The target is Mycoplasma bL21, a protein of the large ribosomal subunit; the sequence shown may be just one domain of it.

Target sequence: MIAYFCLAGKQYMAKVGDVLENCPHIKGEVGEKVISNEVMGIDTSLACDMNTPYLVGATVELRIVKQGKAKKLRVVKFISQKRHKRWKGHRTMYTNLEVLGIHWSK

The site combines strands, carrying Tyr4, Lys10 to Ala14, Asp18 to Leu20 and Met40, with a loop running from Asp43 to Asn51. The binder is a 122-residue nanobody, numbered sequentially rather than by an antibody scheme.

Starting design: QVQLQESGGGLVQAGGSLRLSCAASGTTDNIVIMGWYRQAPGKERELVASILSEGRAGYADSVKGRFTISRDNAKNTVYLQMNSLKPEDTAVYYCAVLRLPPGSRHELEDYWGQGTQVTVSS

This is the structural model for those sequences.
């Protein structure tokens, strides 16, 4: 059973037991559950209710299994002045999620 | 990158028919879902029909029995045959695709056309 769903502004296809790596950061502790109710399809069923792009009554249940930071990125601006505007040592945070369940109570 | 080009929209009398086409070009490997959405003025965009690569299709209740989606995988083209058109079907119709890019196991990319106007006069 495969679900096609949205989570945190991205679209996925996954089945129960899959681990989604490097997702956009979602607040929460490792072990906390996350619910998507933006399910576009389950298996080969793509029928949706009228006036919505998502299956009504469908959810994907996930669990946070890791919170991490990506490798450090450095952004260098070339400025002829001795004063630099900034060095950006930002590390993008990410979340790994395990798919726990795919539910549809149509 | 996927580029989508819709065609086939226009003005038609109630009870008439139109056929929309949408050709995908560019990096078209692993297109999983192709579909048609529509948006009438002042309304939210809604799914009309979608189709998987193996040909299984889904329809909104408002168009079931009147509209048929099909795809030609060799041409990366999706069609929407619209029969028994009603004034309520008046909208901008958008083609959309979801693709699983190489190296991705789960993350899909979505691509949208610019839309084609369908106007159904009473």
């Amino acid at each position: 059973m495969i679900a096609y769903f949205c989570l945190a502004g991205k679209q996925y296809m996954a089945k129960v037991g899959d681990v989604l790596e490097n997702c956009p950061h979602i607040k929460g502790e490792v072990g906390e559950k996350v619910i998507s109710n933006e399910v576009m399809g389950i298996d080969t069923s793509l029928a949706c209710d009228m006036n919505t792009p998502y299956l009504v009554g469908a959810t994907v249940e996930l669990r946070i299994v890791k919170q991490g930071k990506a490798k450090k990125l450095r952004v260098v601006k070339f400025i002829s002045q001795k004063r630099h505007k900034r060095w950006k040592g930002h590390r993008t945070m990410y979340t790994n999620l395990e798919v726990l369940g795919i539910h549809w109570s149509k | 990158q996927v580029q989508l080009q819709e065609s086939g929209g226009g003005l038609v009398q109630a009870g008439g028919s139109l056929r929309l086409s949408c050709a995908a070009s560019g990096t078209t490997d692993n297109i999983v879902i192709m579909g048609w959405y529509r948006q009438a003025p002042g309304k939210e965009r809604e799914l009309v029909a979608s189709i998987l690569s193996e040909g299984r299709a889904g329809y909104a209740d408002s168009v079931k029995g009147r509209f048929t989606i099909s795809r030609d995988n060799a041409k990366n083209t999706v069609y929407l045959q619209m029969n028994s058109l009603k004034p309520e079907d008046t909208a901008v119709y958008y083609c959309a695709v979801l693709r699983l890019p190489p190296g991705s196991r789960h993350e899909l990319e979505d691509y949208w056309g610019q839309g084609t106007q369908v106007t159904v006069s009473s």

All structures and binding outcomes here come from computation, not experiment. Each trial modifies the current lead, initially the starting design, and is compared with it.

## Trial 1: H106Q

The binder's His106, in CDR3, hydrogen-bonds to the target's Met13 backbone and lies against Asp18 and Leu20. How does H106Q affect recognition?

Result: Predicted recognition suffers, and the variant cannot be placed reliably. The flat histidine ring may fit here in a way flexible glutamine cannot.

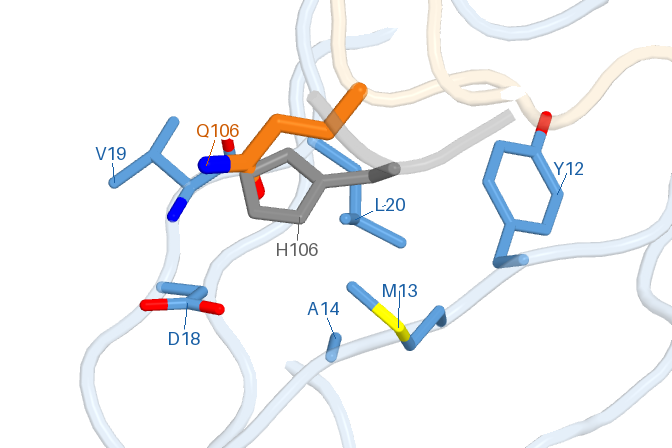
H106Q near the target's Met13, Asp18 and Leu20, with the old side chain gray, the new one orange and target residues blue. The close-ups each come from a single predicted structure, whose polar contacts are dashed; the text follows the consensus of the predictions, so the two can differ.

## Trial 2: S50A and E107W

The binder's Ser50 (CDR2) touches the target's Leu46, while its Glu107 (CDR3) meets Tyr12 and forms a salt bridge with Lys10. If only improvements are affordable, does S50A with E107W qualify?

Result: It doesn't; predicted binding falls, with no dependable pose. Tryptophan cannot supply the salt bridge, a plausible cost, though losing the serine hydroxyl may also matter.

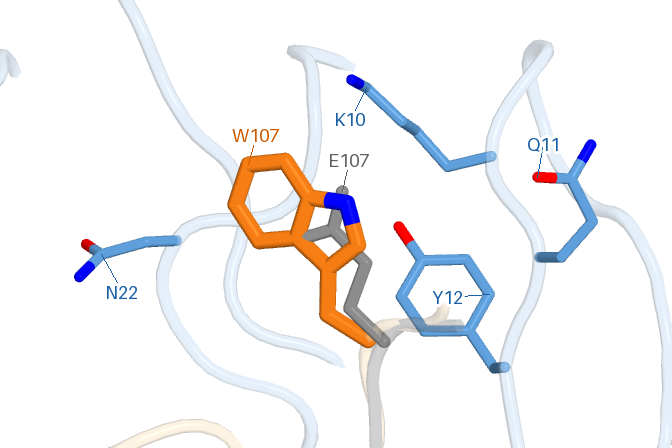
E107W beside the target's Lys10, Gln11 and Tyr12.

## Trial 3: R56T and L108T

The binder's Arg56 (CDR2) rests on the target's Thr44. Its Leu108 (CDR3) pairs backbones with Gln11 and contacts Gln11 through Met13. Would you keep R56T with L108T?

Result: Drop it; modelled binding suffers and the pose is uncertain. Threonine shortens one contact and adds polarity to a largely hydrophobic one, and either could be responsible.

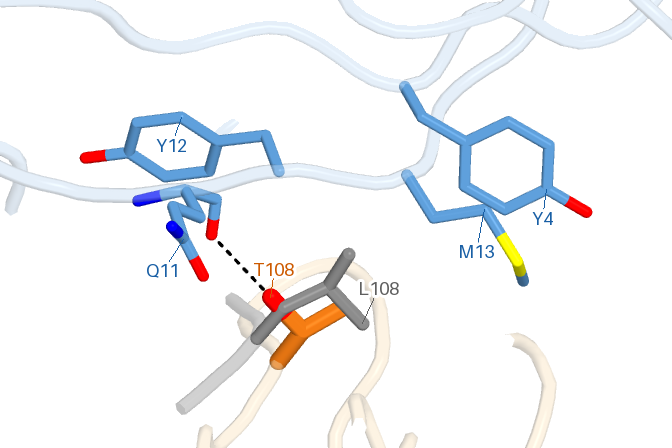
L108T among the target's Tyr4, Gln11, Tyr12 and Met13.

## Trial 4: V32I and G58K

The binder's Val32 (CDR1) touches the target's Tyr4, while Gly58 (CDR2) has no consistent partner. Is V32I with G58K a stronger binder or a weaker one?

Result: Neither; it is predicted to bind about equally, so the lead stays. The pose shifts, with Ile32 still against the target's Tyr4 and Lys58 reaching Leu46, to no net benefit.

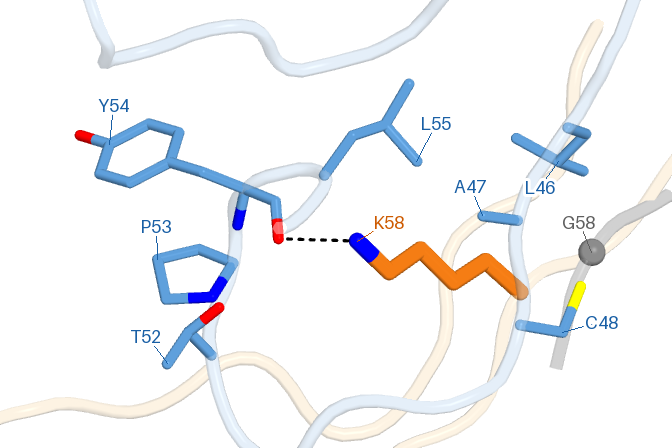
G58K near the target's Leu46, Ala47 and Cys48.

## Trial 5: L108F

The binder's Leu108 lies along the target's strand from Gln11 to Met13. True or false: L108F changes binding very little?

Result: False; computed binding deteriorates, and no clear arrangement emerges. Phenylalanine is hydrophobic too, so its size or shape is the likelier problem where two backbones must meet.

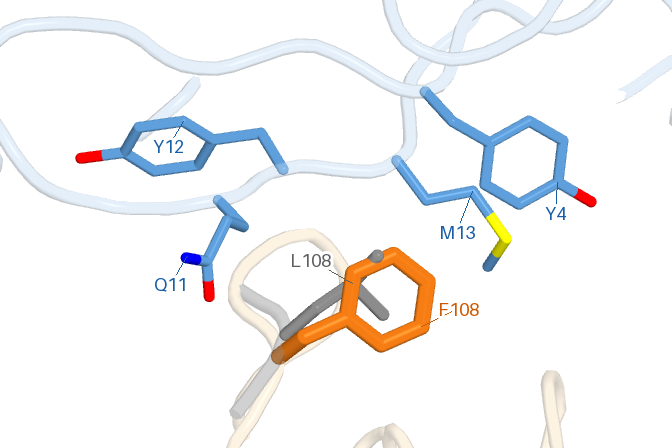
L108F beside the target's Tyr4, Gln11, Tyr12 and Met13.

## Trial 6: G58M and L108Y

The binder's Gly58 makes no regular contact, and its Leu108 bonds to the target's Gln11 backbone. What do G58M and L108Y do to recognition?

Result: Predicted recognition declines, without a trustworthy pose. This fits the idea that rings crowd position 108, although the methionine's share is unknown.

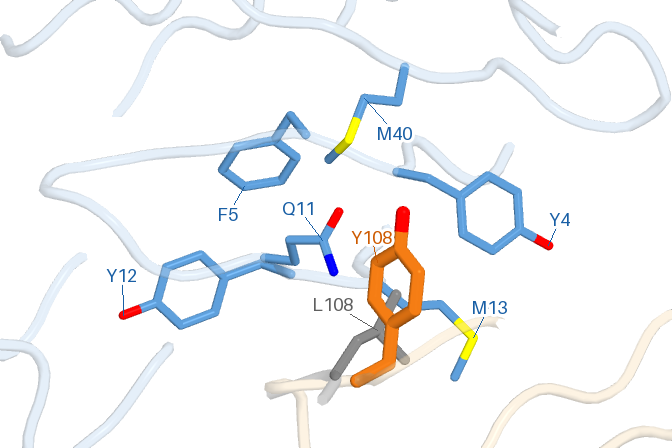
L108Y near the target's Tyr4, Gln11, Tyr12 and Met13.

## Trial 7: L100F and D110E

In CDR3, the binder's Leu100 leans on the target's Met13, and its Asp110 grazes Gln11. Does L100F with D110E earn a place on a tight budget?

Result: No; predicted binding goes down and the placement is unreliable. Both side chains grow, so crowding at either is possible.

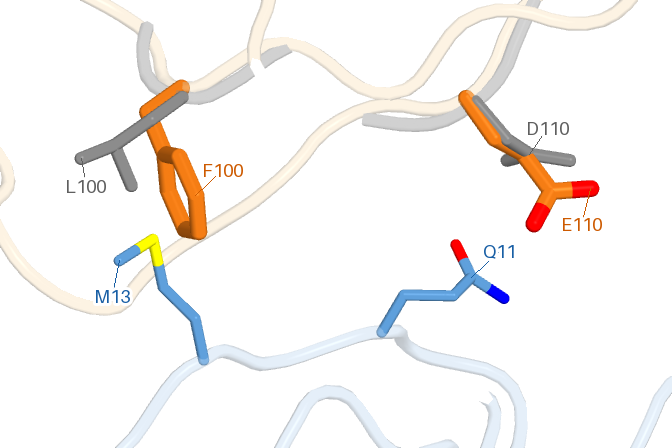
D110E and L100F with the target's Gln11 and Met13, the variant laid onto the earlier design's pose.

## Trial 8: Y59A and L108V

The binder's Tyr59 (CDR2) has no lasting target contact, whereas its Leu108 touches Gln11, Tyr12 and Met13. Keep or drop Y59A with L108V?

Result: Keep it; predicted binding improves, making this the current lead. Val108 retains the backbone pairing and touches the target's Gln11 and Tyr12, while Ala59 stays uninvolved.

The pose shifts: the binder's framework Tyr37 now meets the target's Leu46 and hydrogen-bonds to the Ala47 backbone, and its Ser50 bonds to the Thr44 backbone. Compact, nonpolar valine suits strands and may allow this seating, but this trial cannot separate the two changes.

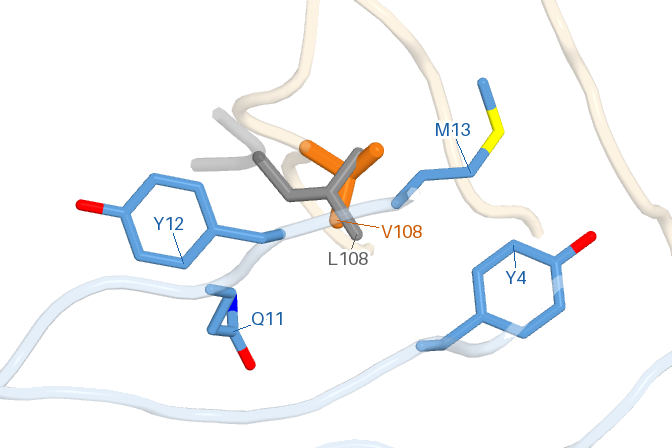
L108V beside the target's Tyr4, Gln11, Tyr12 and Met13.

## Trial 9: G58Y

The binder's Gly58 now just brushes the target's Thr44. Does G58Y make a stronger or weaker binder?

Result: A much weaker one in the prediction, with no settled pose. Flexible lysine was tolerated in the earlier pose, but a rigid ring may not fit beside the target's loop.

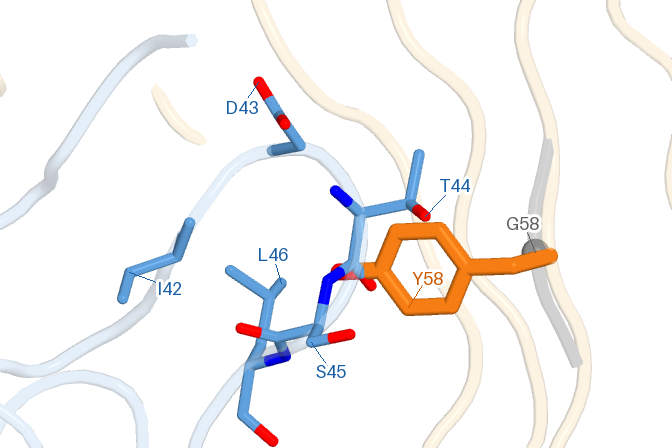
G58Y by the target's Asp43, Thr44 and Leu46, the variant laid onto the earlier design's pose.

## Trial 10: A59Y, R105Q and E109Y

The binder's Ala59 and Arg105 (CDR3) lack steady partners, and its Glu109 (CDR3) only skims the target's Gln11. True or false: A59Y, R105Q and E109Y together matter little?

Result: False; modelled binding improves, and all three carry forward. Tyr59 and Gln105 make no regular contact and Tyr109 still only skims the target's Gln11, so contacts do not explain the gain. With Tyr59 restored, the lead evidently does not need alanine there.

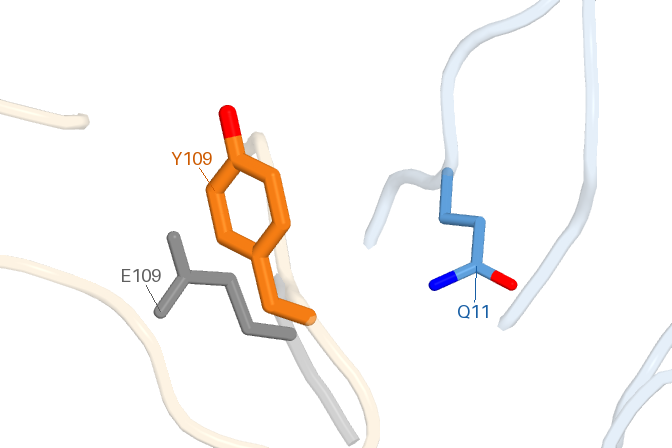
E109Y next to the target's Gln11.

## Trial 11: L100W

The binder's Leu100 lightly touches the target's Met13 in the current lead. How does L100W affect recognition?

Result: Predicted recognition suffers badly, and the variant finds no convincing position. As with phenylalanine earlier, there may be too little room for a ring.

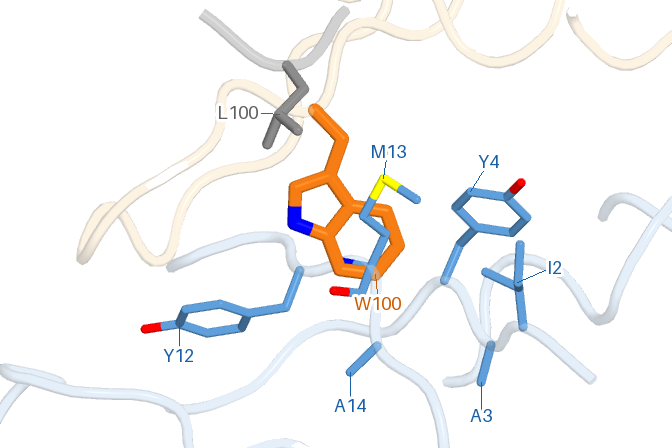
L100W near the target's Tyr4, Tyr12 and Met13, the variant laid onto the earlier design's pose.

## Trial 12: L52F, R56G and A57I

In CDR2, the binder's Leu52 contacts the target's Thr44, Arg56 forms a salt bridge with Asp43, and Ala57 grazes Thr44. Are L52F, R56G and A57I worth funding as an improvement?

Result: No; computed binding drops. Phe52 spreads over the target's Tyr4, Asp43, Thr44 and Leu46, but Gly56 gives up the salt bridge and Ile57 has no steady partner. The binder's Ser50 and Val108 each lose a hydrogen bond, and its Tyr37 leaves the target's Leu46. The extra packing apparently cannot repay these losses.

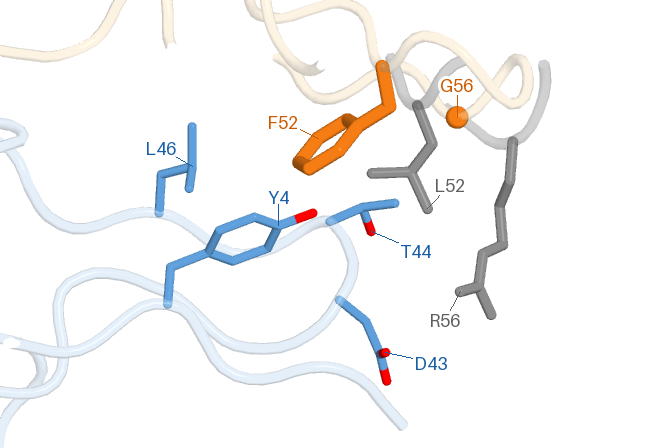
L52F and R56G with the target's Tyr4, Asp43, Thr44 and Leu46.

## Trial 13: P101A

The binder's Pro101, in CDR3, has no consistent contact with the target. Would you keep P101A?

Result: Keep it; predicted binding improves, and it becomes the current lead. Ala101 also stays clear of the target, but the binder's Glu107 gains contact with the target's Tyr12. Removing proline's backbone constraint may let CDR3 settle better.

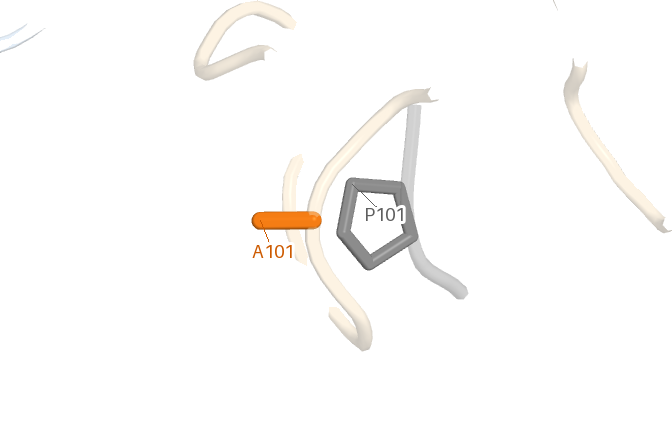
P101A, with no target residue close enough to be drawn.

## Trial 14: I33E

The binder's Ile33, in CDR1, sits against the target's Tyr4 and Leu46. Is the I33E variant stronger or weaker?

Result: Far weaker, as modelled. Glu33 keeps both neighbours and even hydrogen-bonds to the target's Tyr4, but surrounding contacts rearrange: the binder's Tyr37 switches its bond from the target's Ala47 to Leu46, and its Leu52 leaves Thr44. Putting a charge in this hydrophobic patch probably costs more than the new bond returns.

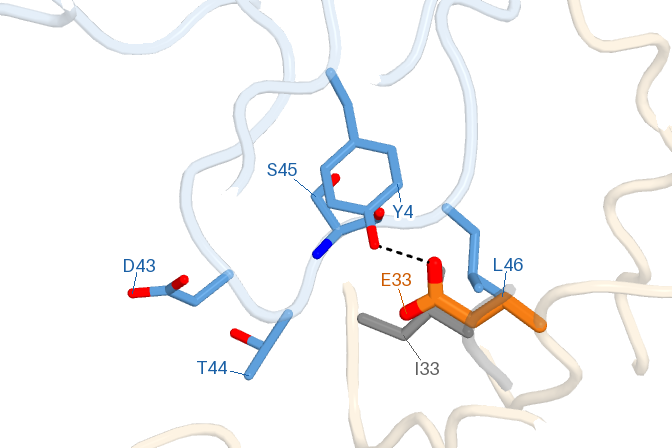
I33E beside the target's Tyr4, Thr44 and Leu46.

## Trial 15: L98G

The binder's Leu98, in CDR3, nestles among the target's Tyr4, Met40 and Met50. True or false: L98G makes little difference?

Result: False; predicted binding deteriorates sharply. Gly98 holds none of these contacts and the pose shifts. The binder's Tyr37 loses the target's Ala47 and Met50, and its framework Arg45 loses a salt bridge with Asp49. Leucine seems to be a hydrophobic anchor that also positions the framework.

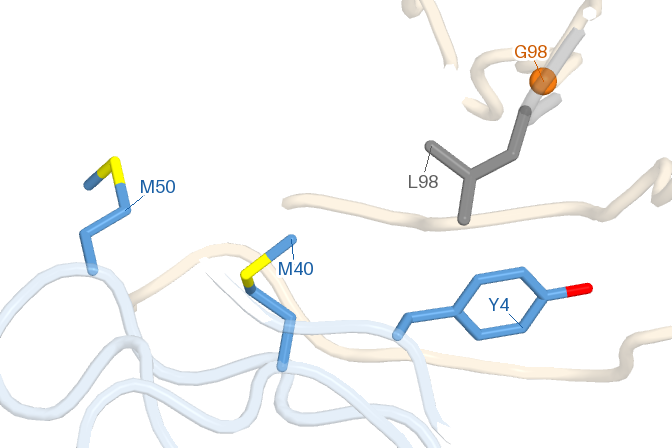
L98G among the target's Tyr4, Met40 and Met50.

## Trial 16: S50V and L100F

The binder's Ser50 hydrogen-bonds to the target's Thr44 backbone, and its Leu100 rests against Met13. What do S50V and L100F mean for recognition?

Result: Predicted recognition is much poorer. Val50 touches the target's Thr44 and Leu46 but has no hydroxyl for the bond, and Phe100 hardly reaches Met13. The binder's Ile33 leaves the target's Tyr4 and Leu46 for Met13, and although its His106 gains a bond to Asp18, its Tyr37 loses the one to Ala47. Either change could drive this disruption.

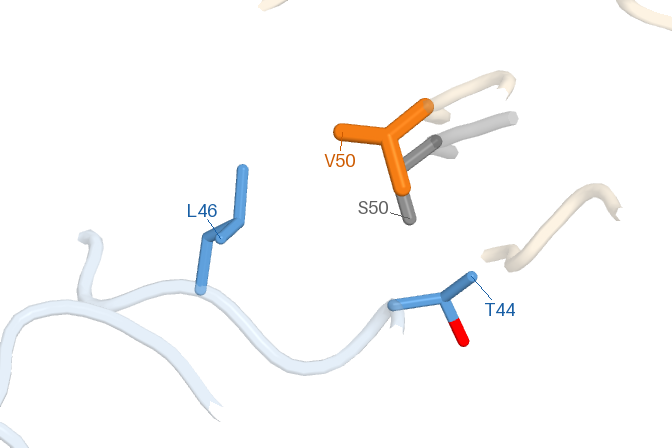
S50V next to the target's Thr44 and Leu46.

## Trial 17: V108L

The binder's Val108 makes backbone hydrogen bonds to the target's Gln11 and contacts Gln11 through Met13. Does V108L qualify as an improvement worth paying for?

Result: It doesn't; predicted binding falls steeply. Leu108 keeps those interactions and adds the target's Tyr4, so the contacts alone do not explain the loss. This lone reversal does support valine's role in trial 8, perhaps because its compact, branched shape suits the strand pairing.

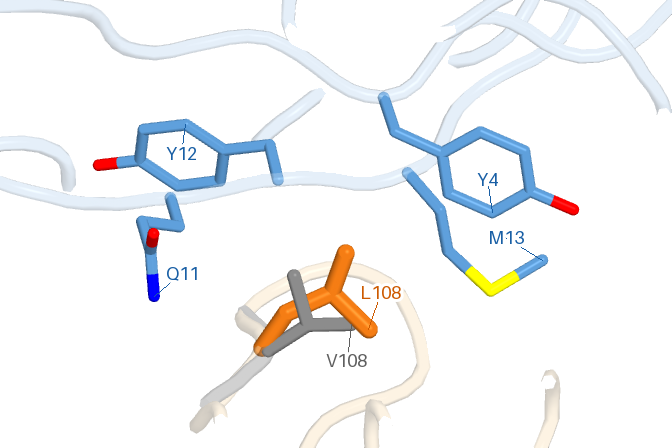
V108L among the target's Tyr4, Gln11, Tyr12 and Met13.

## What the target wants

The best design comes from trial 13 and carries P101A, R105Q, L108V and E109Y. It is predicted to bind far better than the start, with a confidently modelled interface.

Final design: QVQLQESGGGLVQAGGSLRLSCAASGTTDNIVIMGWYRQAPGKERELVASILSEGRAGYADSVKGRFTISRDNAKNTVYLQMNSLKPEDTAVYYCAVLRLAPGSQHEVYDYWGQGTQVTVSS

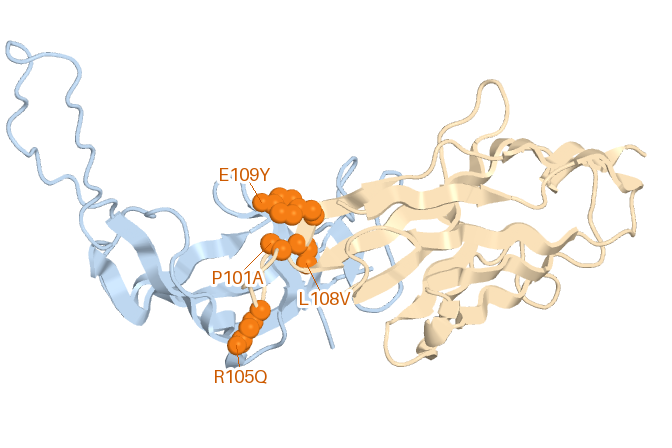
The final complex, with the target pale blue, the binder pale orange and side chains that differ from the start as orange spheres.

Along the target's strand from Lys10 to Met13, the predictions favor backbone pairing by CDR3, with histidine at binder position 106 and small, nonpolar valine at 108. The binder's Glu107 complements the target's Lys10, though it is never changed alone. Away from direct contact, alanine is preferred to proline at binder position 101.

The target's Tyr4, Met40, Leu46 and Met50 call for aliphatic partners, supplied by the binder's Ile33 and Leu98, while its Leu100 covers Met13. The target's loop is held by polar contacts: the binder's Ser50 and Tyr37 bond to the Thr44 and Ala47 backbones, and its Arg56 and Arg45 pair with Asp43 and Asp49. None of these four binder residues is tested individually.

The predictions argue against rings at binder positions 58, 100 and 108, a negative charge at 33, and removing the side chain at 98. They favor a close fit over added bulk, since several variants gain contacts yet fare worse.